# Reshaping a nanobody against the phosphocarrier protein HPr

The target site on HPr, a phosphocarrier protein from Actinomycetes, posed a mixed chemical problem. Its helices offered small alanines and flexible methionines, beside a charged arginine and a loop bearing a histidine. A binder had to cover the nonpolar surface without stranding the polar groups.

Target sequence: MFSKTVKVGSSVGLHARPAAKVAQAAADFAEPVTIRSEKGEPVDASSVMMLMTLAAGQGDTLIVESENEAAVRAVSYVLGKDLDI

Starting nanobody: QVKLQESGGGLVQPGESLTLSCAVSVRGFSLYYFGWYRQAPGKQREMVASIVGTGITYYLDSVKGRFTVSRDNTKNTVKLQMNSLKPEDTAIYYCNAAYAEGPTLWEYWGQGTQVTVSS

Structure prediction before any mutation:
């Protein structure tokens, strides 16, 4: 199990559009990818709806986890970018 | 299928308020995510506020504390209350509806309503 801590890059937060980009990155991998806040329950990173339940704003710390290290890196990269517009 | 009609735009002075409304014609309104975007001349369209089915909201930093997005699942309407308006808020405001299935997002847009803030 690999994990990486990432600060949300999207300037408005993890709303539907940046959540969709994150979910698409997670969906490229066969292994499940989860995302959680530091004290929260993990959500399916390939689900736009579940990602938005995190209610994450810009700069909020999230933890990306998967059995596939490449998936963790790919999803963390996308999550950390400013994907607005 | 999904139709969005904005209303409530107009010309106001700095410091005044406006309420934008979006009438949404869709089956399963409660399943949709809604947002307000704006586009000023020569600029890219930017997200201003968003509200999801559970009531979670997102705001552009420059409008936090001044703007409030809300939804009425009974009347199928989405509203944007805009207080303490500034000249930099001048733009065409668009209602956006989104539906997600797994990683896929489907988006729908209204025609827009003009908001002009001038002294």
């Amino acid at each position: 199990m690999f994990s990486k801590t990432v600060k949300v890059g999207s300037s408005v937060g993890l709303h539907a559009r940046p959540a969709a980009k994150v979910a698409q990155a997670a969906a490229d991998f066969a292994e499940p990818v989860t995302i959680r806040s530091e004290k929260g329950e993990p959500v399916d990173a390939s689900s736009v709806m579940m990602l938005m339940t995190l209610a994450a704003g810009q700069g909020d710390t999230l933890i990306v986890e998967s059995e596939n290290e490449a998936a963790v890196r790919a999803v963390s990269y996308v999550l950390g970018k400013d994907l607005d517009i | 299928q999904v139709k969005l009609q904005e209303s409530g735009g107009g010309l106001v002075q700095p410091g005044e308020s406006l309420t934008l409304s979006c009438a949404v014609s869709v089956r399963g309104f409660s399943l949709y995510y809604f947002g307000w975007y704006r586009q000023a001349p020569g600029k890219q369209r930017e997200m201003v506020a968003s509200i999801v089915g559970t009531g979670i909201t997102y705001y552009l930093d420059s409008v936090k504390g001044r703007f409030t997005v809300s939804r009425d699942n009974t009347k199928n309407t989405v509203k944007l209350q805009m207080n303490s308006l500034k000249p930099e808020d001048t733009a065409i405001y668009y209602c956006n509806a989104a539906y997600a299935e797994g990683p896929t997002l489907w988006e729908y847009w209204g025609q827009g309503t003009q908001v002009t803030v001038s002294s």

All structures and binding effects described here came from computation rather than experiment. Residues are numbered sequentially along each chain, not by an antibody scheme. Every change was made in the nanobody, and each round was built on and compared with the incumbent, the best design up to then.

## Round 1: S50I/Y58I/E107D

In CDR2, S50 grazed target H15, while Y58 lay against target G13, L14 and H15 and hydrogen-bonded to the backbone of L14 and M52. In CDR3, E107 formed a salt bridge with target R17.

Predicted binding was greatly reduced, and no reliable pose emerged. Isoleucine lacks tyrosine's hydroxyl and aspartate has less reach than glutamate, so either polar anchor may have suffered.

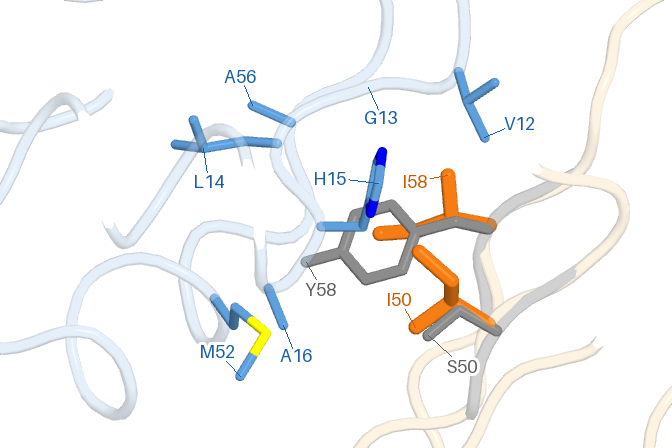
Y58I and S50I laid onto the earlier pose near target G13, L14, H15 and M52, with old side chains gray, new ones orange and target residues blue. In every panel, a dashed line is a polar contact in that particular model; only those that persist from model to model count as bonds in the text.

## Round 2: A100L

A100 in CDR3 rested against target V48. Leucine here was predicted to be severely damaging, and the complex could not be modelled with confidence. This lone change suggested that there was little room beside V48, even for another nonpolar group.

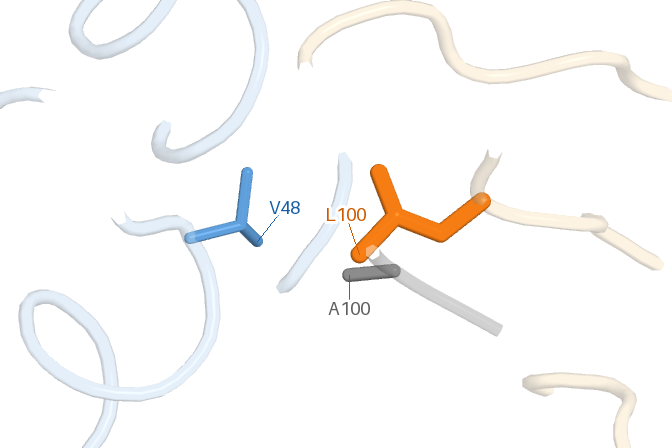
A100L beside target V48.

## Round 3: Y33W/P103L/E107L

Y33 in CDR1 covered target M49 and M52, P103 in CDR3 met target A23, Q24 and A27, and E107 paired with target R17.

The variant ranked far worse, with no dependable pose. Leucine could not keep the salt bridge, and the two enlarged side chains may have added crowding.

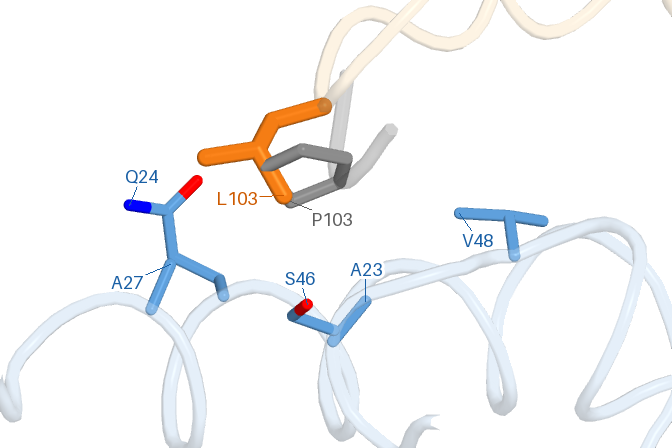
P103L near target A23, Q24 and A27.

## Round 4: P103T/E107K

These changes replaced the proline against target A23, Q24 and A27 and the glutamate facing target R17.

Together they were expected to reduce affinity sharply. The binding mode was uncertain, but a positive lysine facing arginine was a plausible liability.

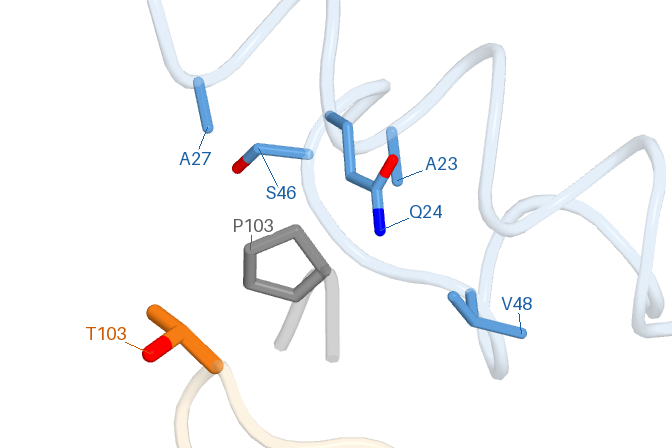
P103T laid onto the earlier pose near target A23, Q24 and A27.

## Round 5: Y33E/G102T

Y33 contacted target M49 and M52, and G102 in CDR3 made a backbone-to-backbone hydrogen bond with target V48.

A large loss of predicted binding followed, without a credible pose. A charge beside the methionines could have been costly, as could a side chain where glycine allowed a close backbone approach.

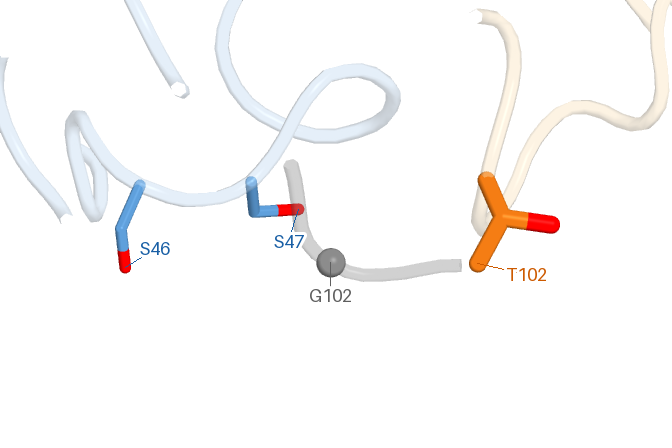
G102T laid onto the earlier pose near target S46 and S47.

## Round 6: V52I/P103V

V52 in CDR2 touched target M52, and P103 spanned target A23, Q24 and A27. The pair ranked worse.

The nanobody shifted: I52 met target T53 instead, and V103 retained only A23. Binder Y37 and Y58 gained contacts with target V12 and G57, respectively, but I56 lost target A55, and Y58 lost its packing and hydrogen bond with target L14. The loosened CDR2 grip probably outweighed the gains.

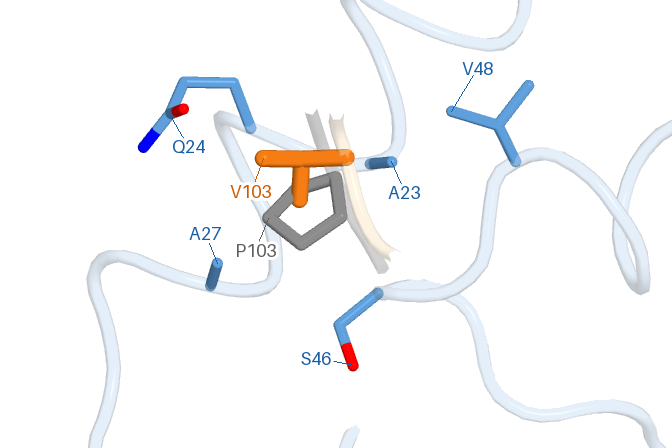
P103V near target A23, Q24 and A27.

## Round 7: Y33V/I56L/Y58G

Y33 sat on the target methionines, I56 in CDR2 on target T53 and A55, and Y58 along the target's histidine loop.

Predicted binding was reduced, and the placement was unreliable. Removing both aromatic rings probably sacrificed too much contact surface, though the effect of I56L could not be separated.

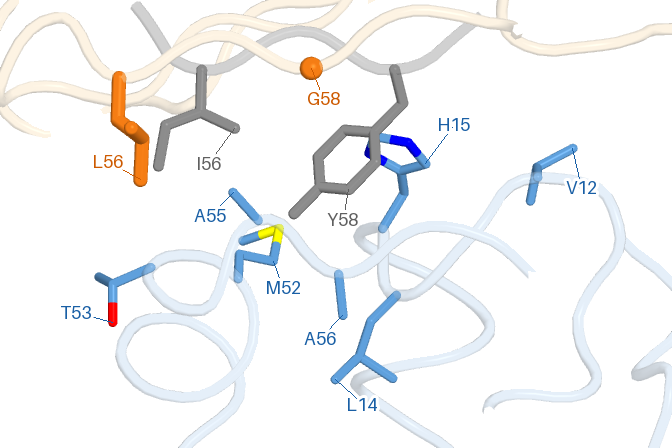
Y58G and I56L near target L14, H15, T53 and A55.

## Round 8: Y58K/P103T

Y58 bonded to the backbone of target L14 and M52, while P103 leaned on the helix carrying target A23.

This combination was predicted to be highly damaging and gave no trustworthy pose. Lysine can donate hydrogen bonds, but its flexible chain was probably a poor substitute for a flat ring.

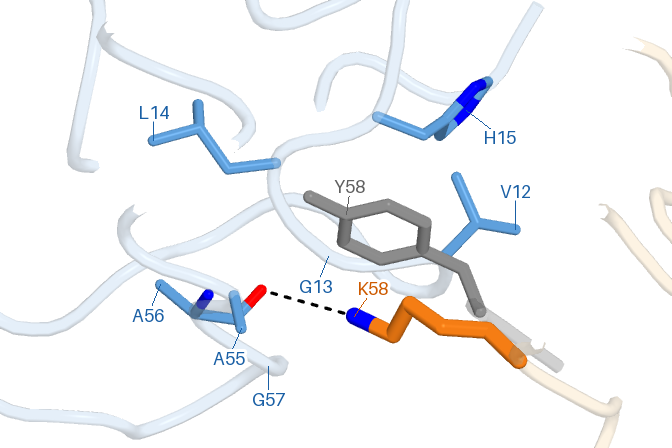
Y58K near target G13, L14 and H15.

## Round 9: V52M

Binder V52 lay against target M52. Lengthening it to methionine was expected to reduce affinity.

The new side chain contacted target T53 instead. As in round 6, I56 lost target A55 and Y58 lost its hold on target L14, suggesting that a poor fit at position 52 could unsettle its CDR2 neighbors.

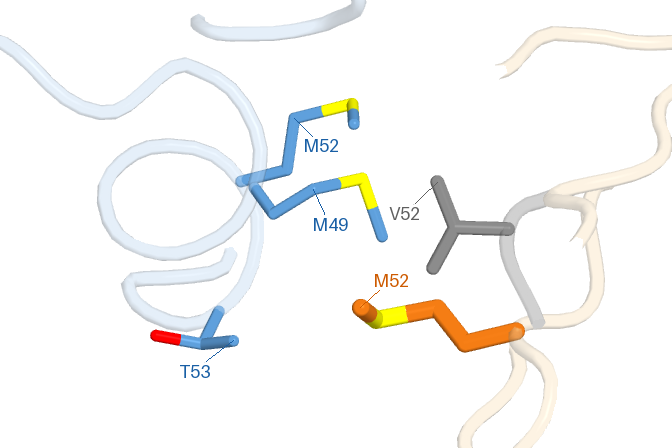
Binder V52M near target M49, M52 and T53.

## Round 10: Y33T/Y58D/L105Y

Y33 covered the target methionines, Y58 lined the histidine loop, and L105 in CDR3 nestled against target A16, R17 and A20.

The result ranked far worse and could not be positioned reliably. Three contact patches were altered at once, so the cause remained unresolved.

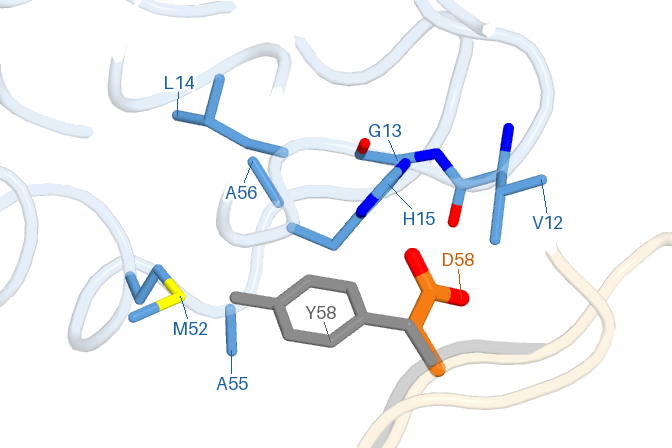
Y58D laid onto the earlier pose near target G13, L14, H15 and M52.

## Round 11: S50N/Y59R/G102S

S50 and Y59 in CDR2 only brushed target H15 and V12, respectively, while G102 bonded to the backbone of target V48.

Predicted binding fell steeply, leaving no convincing pose. As in round 5, the glycine may have been needed, but neither round isolated it. The starting design was still the incumbent.

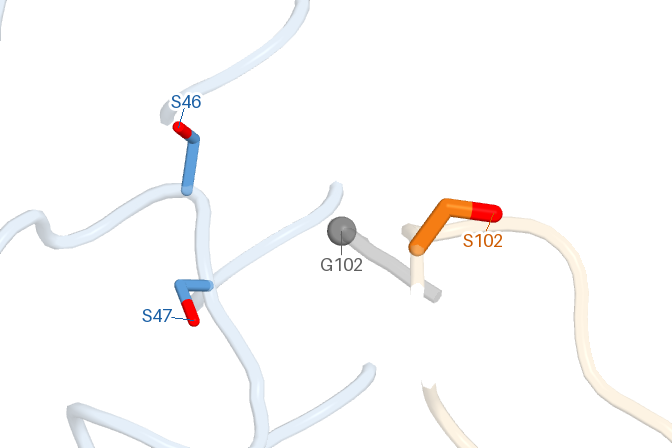
G102S laid onto the earlier pose near target S46 and S47.

## Round 12: Y33F

Y33 rested on target M49 and M52. Removing its hydroxyl was predicted to be advantageous, and this design became the incumbent.

F33 kept both methionine contacts and added target A16, although P103 lost target Q24. This nonpolar patch probably offered little to repay burial of the tyrosine hydroxyl.

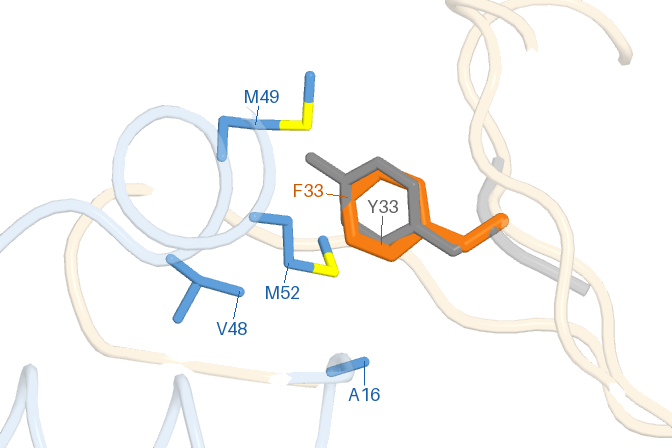
Y33F near target A16, M49 and M52.

## Round 13: S50Q/V52I/P103Q

In the incumbent, S50 had no consistent target contact, V52 touched target M52, and P103 met target A23 and A27. Predicted binding improved, and all three changes were carried forward.

Q50 hydrogen-bonded to the backbone of target A16, plausibly thanks to its longer reach, and I52 stayed on target M52. Q103 contacted target A23, Q24 and A27, and its backbone bonded to Q24 and to the backbone of target S46. Unlike proline, glutamine has a backbone NH to donate. No change could be credited alone, but V52I, also present in round 6, could evidently fit in a different setting.

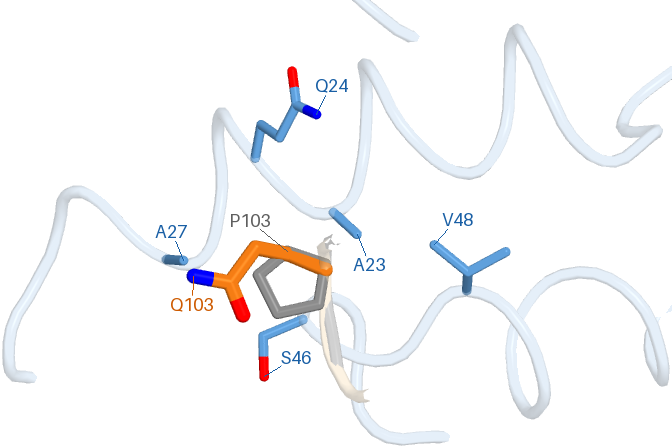
P103Q near target A23, Q24, A27 and S46.

## Round 14: F33M/Y58L

F33 touched target A16, M49 and M52. Y58 held its backbone hydrogen bonds and contacted target G13, L14, H15 and A55. The variant ranked worse.

M33 preserved the phenylalanine's contacts, whereas L58 kept only H15, making the missing tyrosine the likelier cause. Binder A100 gained target M49, but framework residues Y37 and W109 lost contacts they had acquired with target R17.

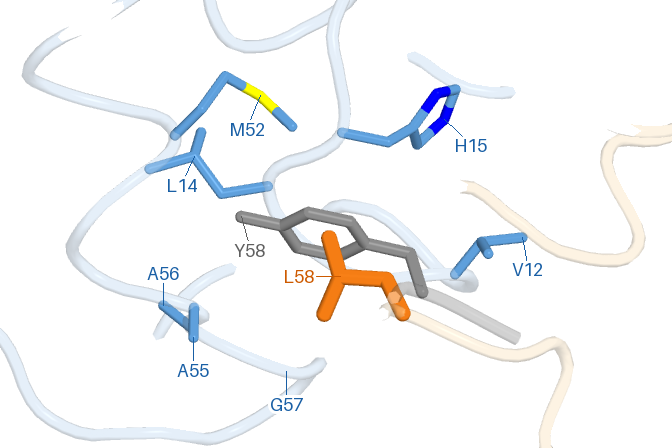
Y58L near target L14, H15, M52 and A55.

## Round 15: F33S/T104F

F33 lay on target A16, M49 and M52, while T104 in CDR3 had no persistent target contact. The pair was expected to enhance affinity and joined the incumbent.

S33 only skimmed the methionines, and F104 only skimmed target V48. A100 gained target M49, while Q103 lost its hydrogen bond to target Q24. These contacts did not explain the improvement, though a ring at position 33 was apparently dispensable here.

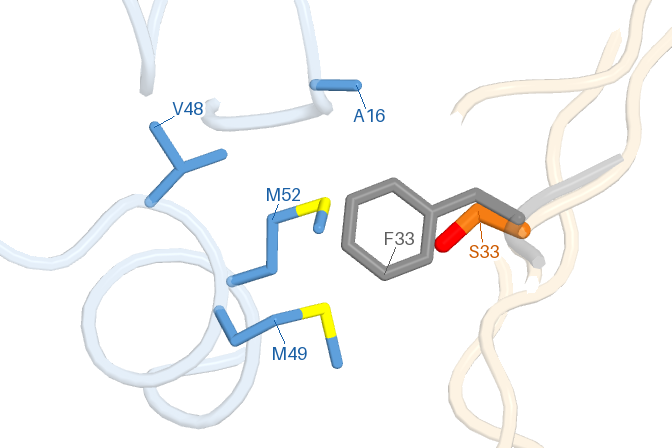
F33S near target A16, M49 and M52.

## Round 16: Y58V/A98F

Y58 still gripped the target's histidine loop, M52 and A55, while A98 in CDR3 lightly touched target A16. The changes were predicted to be strongly damaging.

F98 reached target A16 and M52, but V58 merely brushed target A55. Binder Y37 lost target R17, M47 lost target V12, and Q50 lost its bond to target A16. The new ring seemingly could not offset the lost tyrosine, and may itself have displaced Q50.

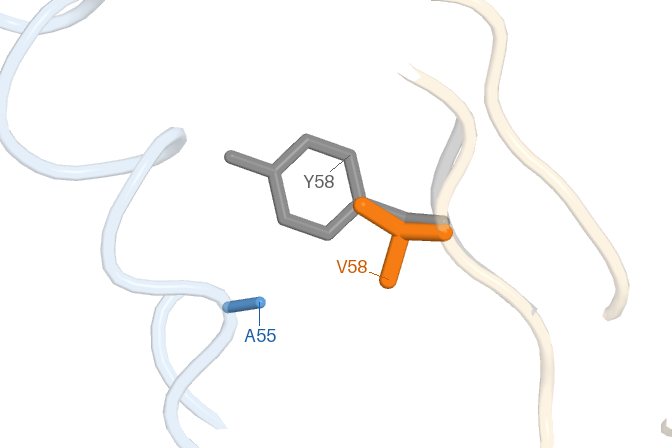
Y58V near target A55, with the old binder laid onto the new pose.

## The final design

The best design came from round 15 and carried Y33S/S50Q/V52I/P103Q/T104F. It ranked far better than the start, with a confidently predicted interface.

Final nanobody: QVKLQESGGGLVQPGESLTLSCAVSVRGFSLYSFGWYRQAPGKQREMVAQIIGTGITYYLDSVKGRFTVSRDNTKNTVKLQMNSLKPEDTAIYYCNAAYAEGQFLWEYWGQGTQVTVSS

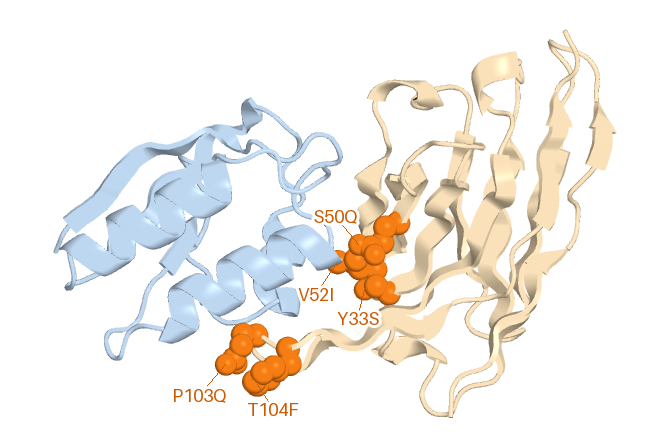
The final complex, with the target pale blue, the binder pale orange and side chains differing from the start as orange spheres.

## What this target wants

The predictions favored tyrosine at binder position 58, with its ring along target G13, L14 and H15 and hydrogen bonds to the target backbone. Every variant replacing it ranked worse, although each carried other changes. Nonpolar side chains surrounded it: M47 and L60 on target V12, I52 on target M52, and I56 on target T53 and A55.

In CDR3, the favored pattern was a small alanine at 100 and glycine at 102 beside target V48, leucine at 105 against target A16 and A20, and glutamate at 107 paired with target R17, which binder Y37 and W109 also contacted. Glutamines at 50 and 103, introduced together, added hydrogen bonds to the target backbone. Position 33 was more adaptable, accepting phenylalanine, or serine alongside F104.

The clearest changes to avoid were leucine at 100 and methionine at 52, each predicted to be damaging on its own. Combined changes also argued, less directly, against replacing Y58, G102 or E107.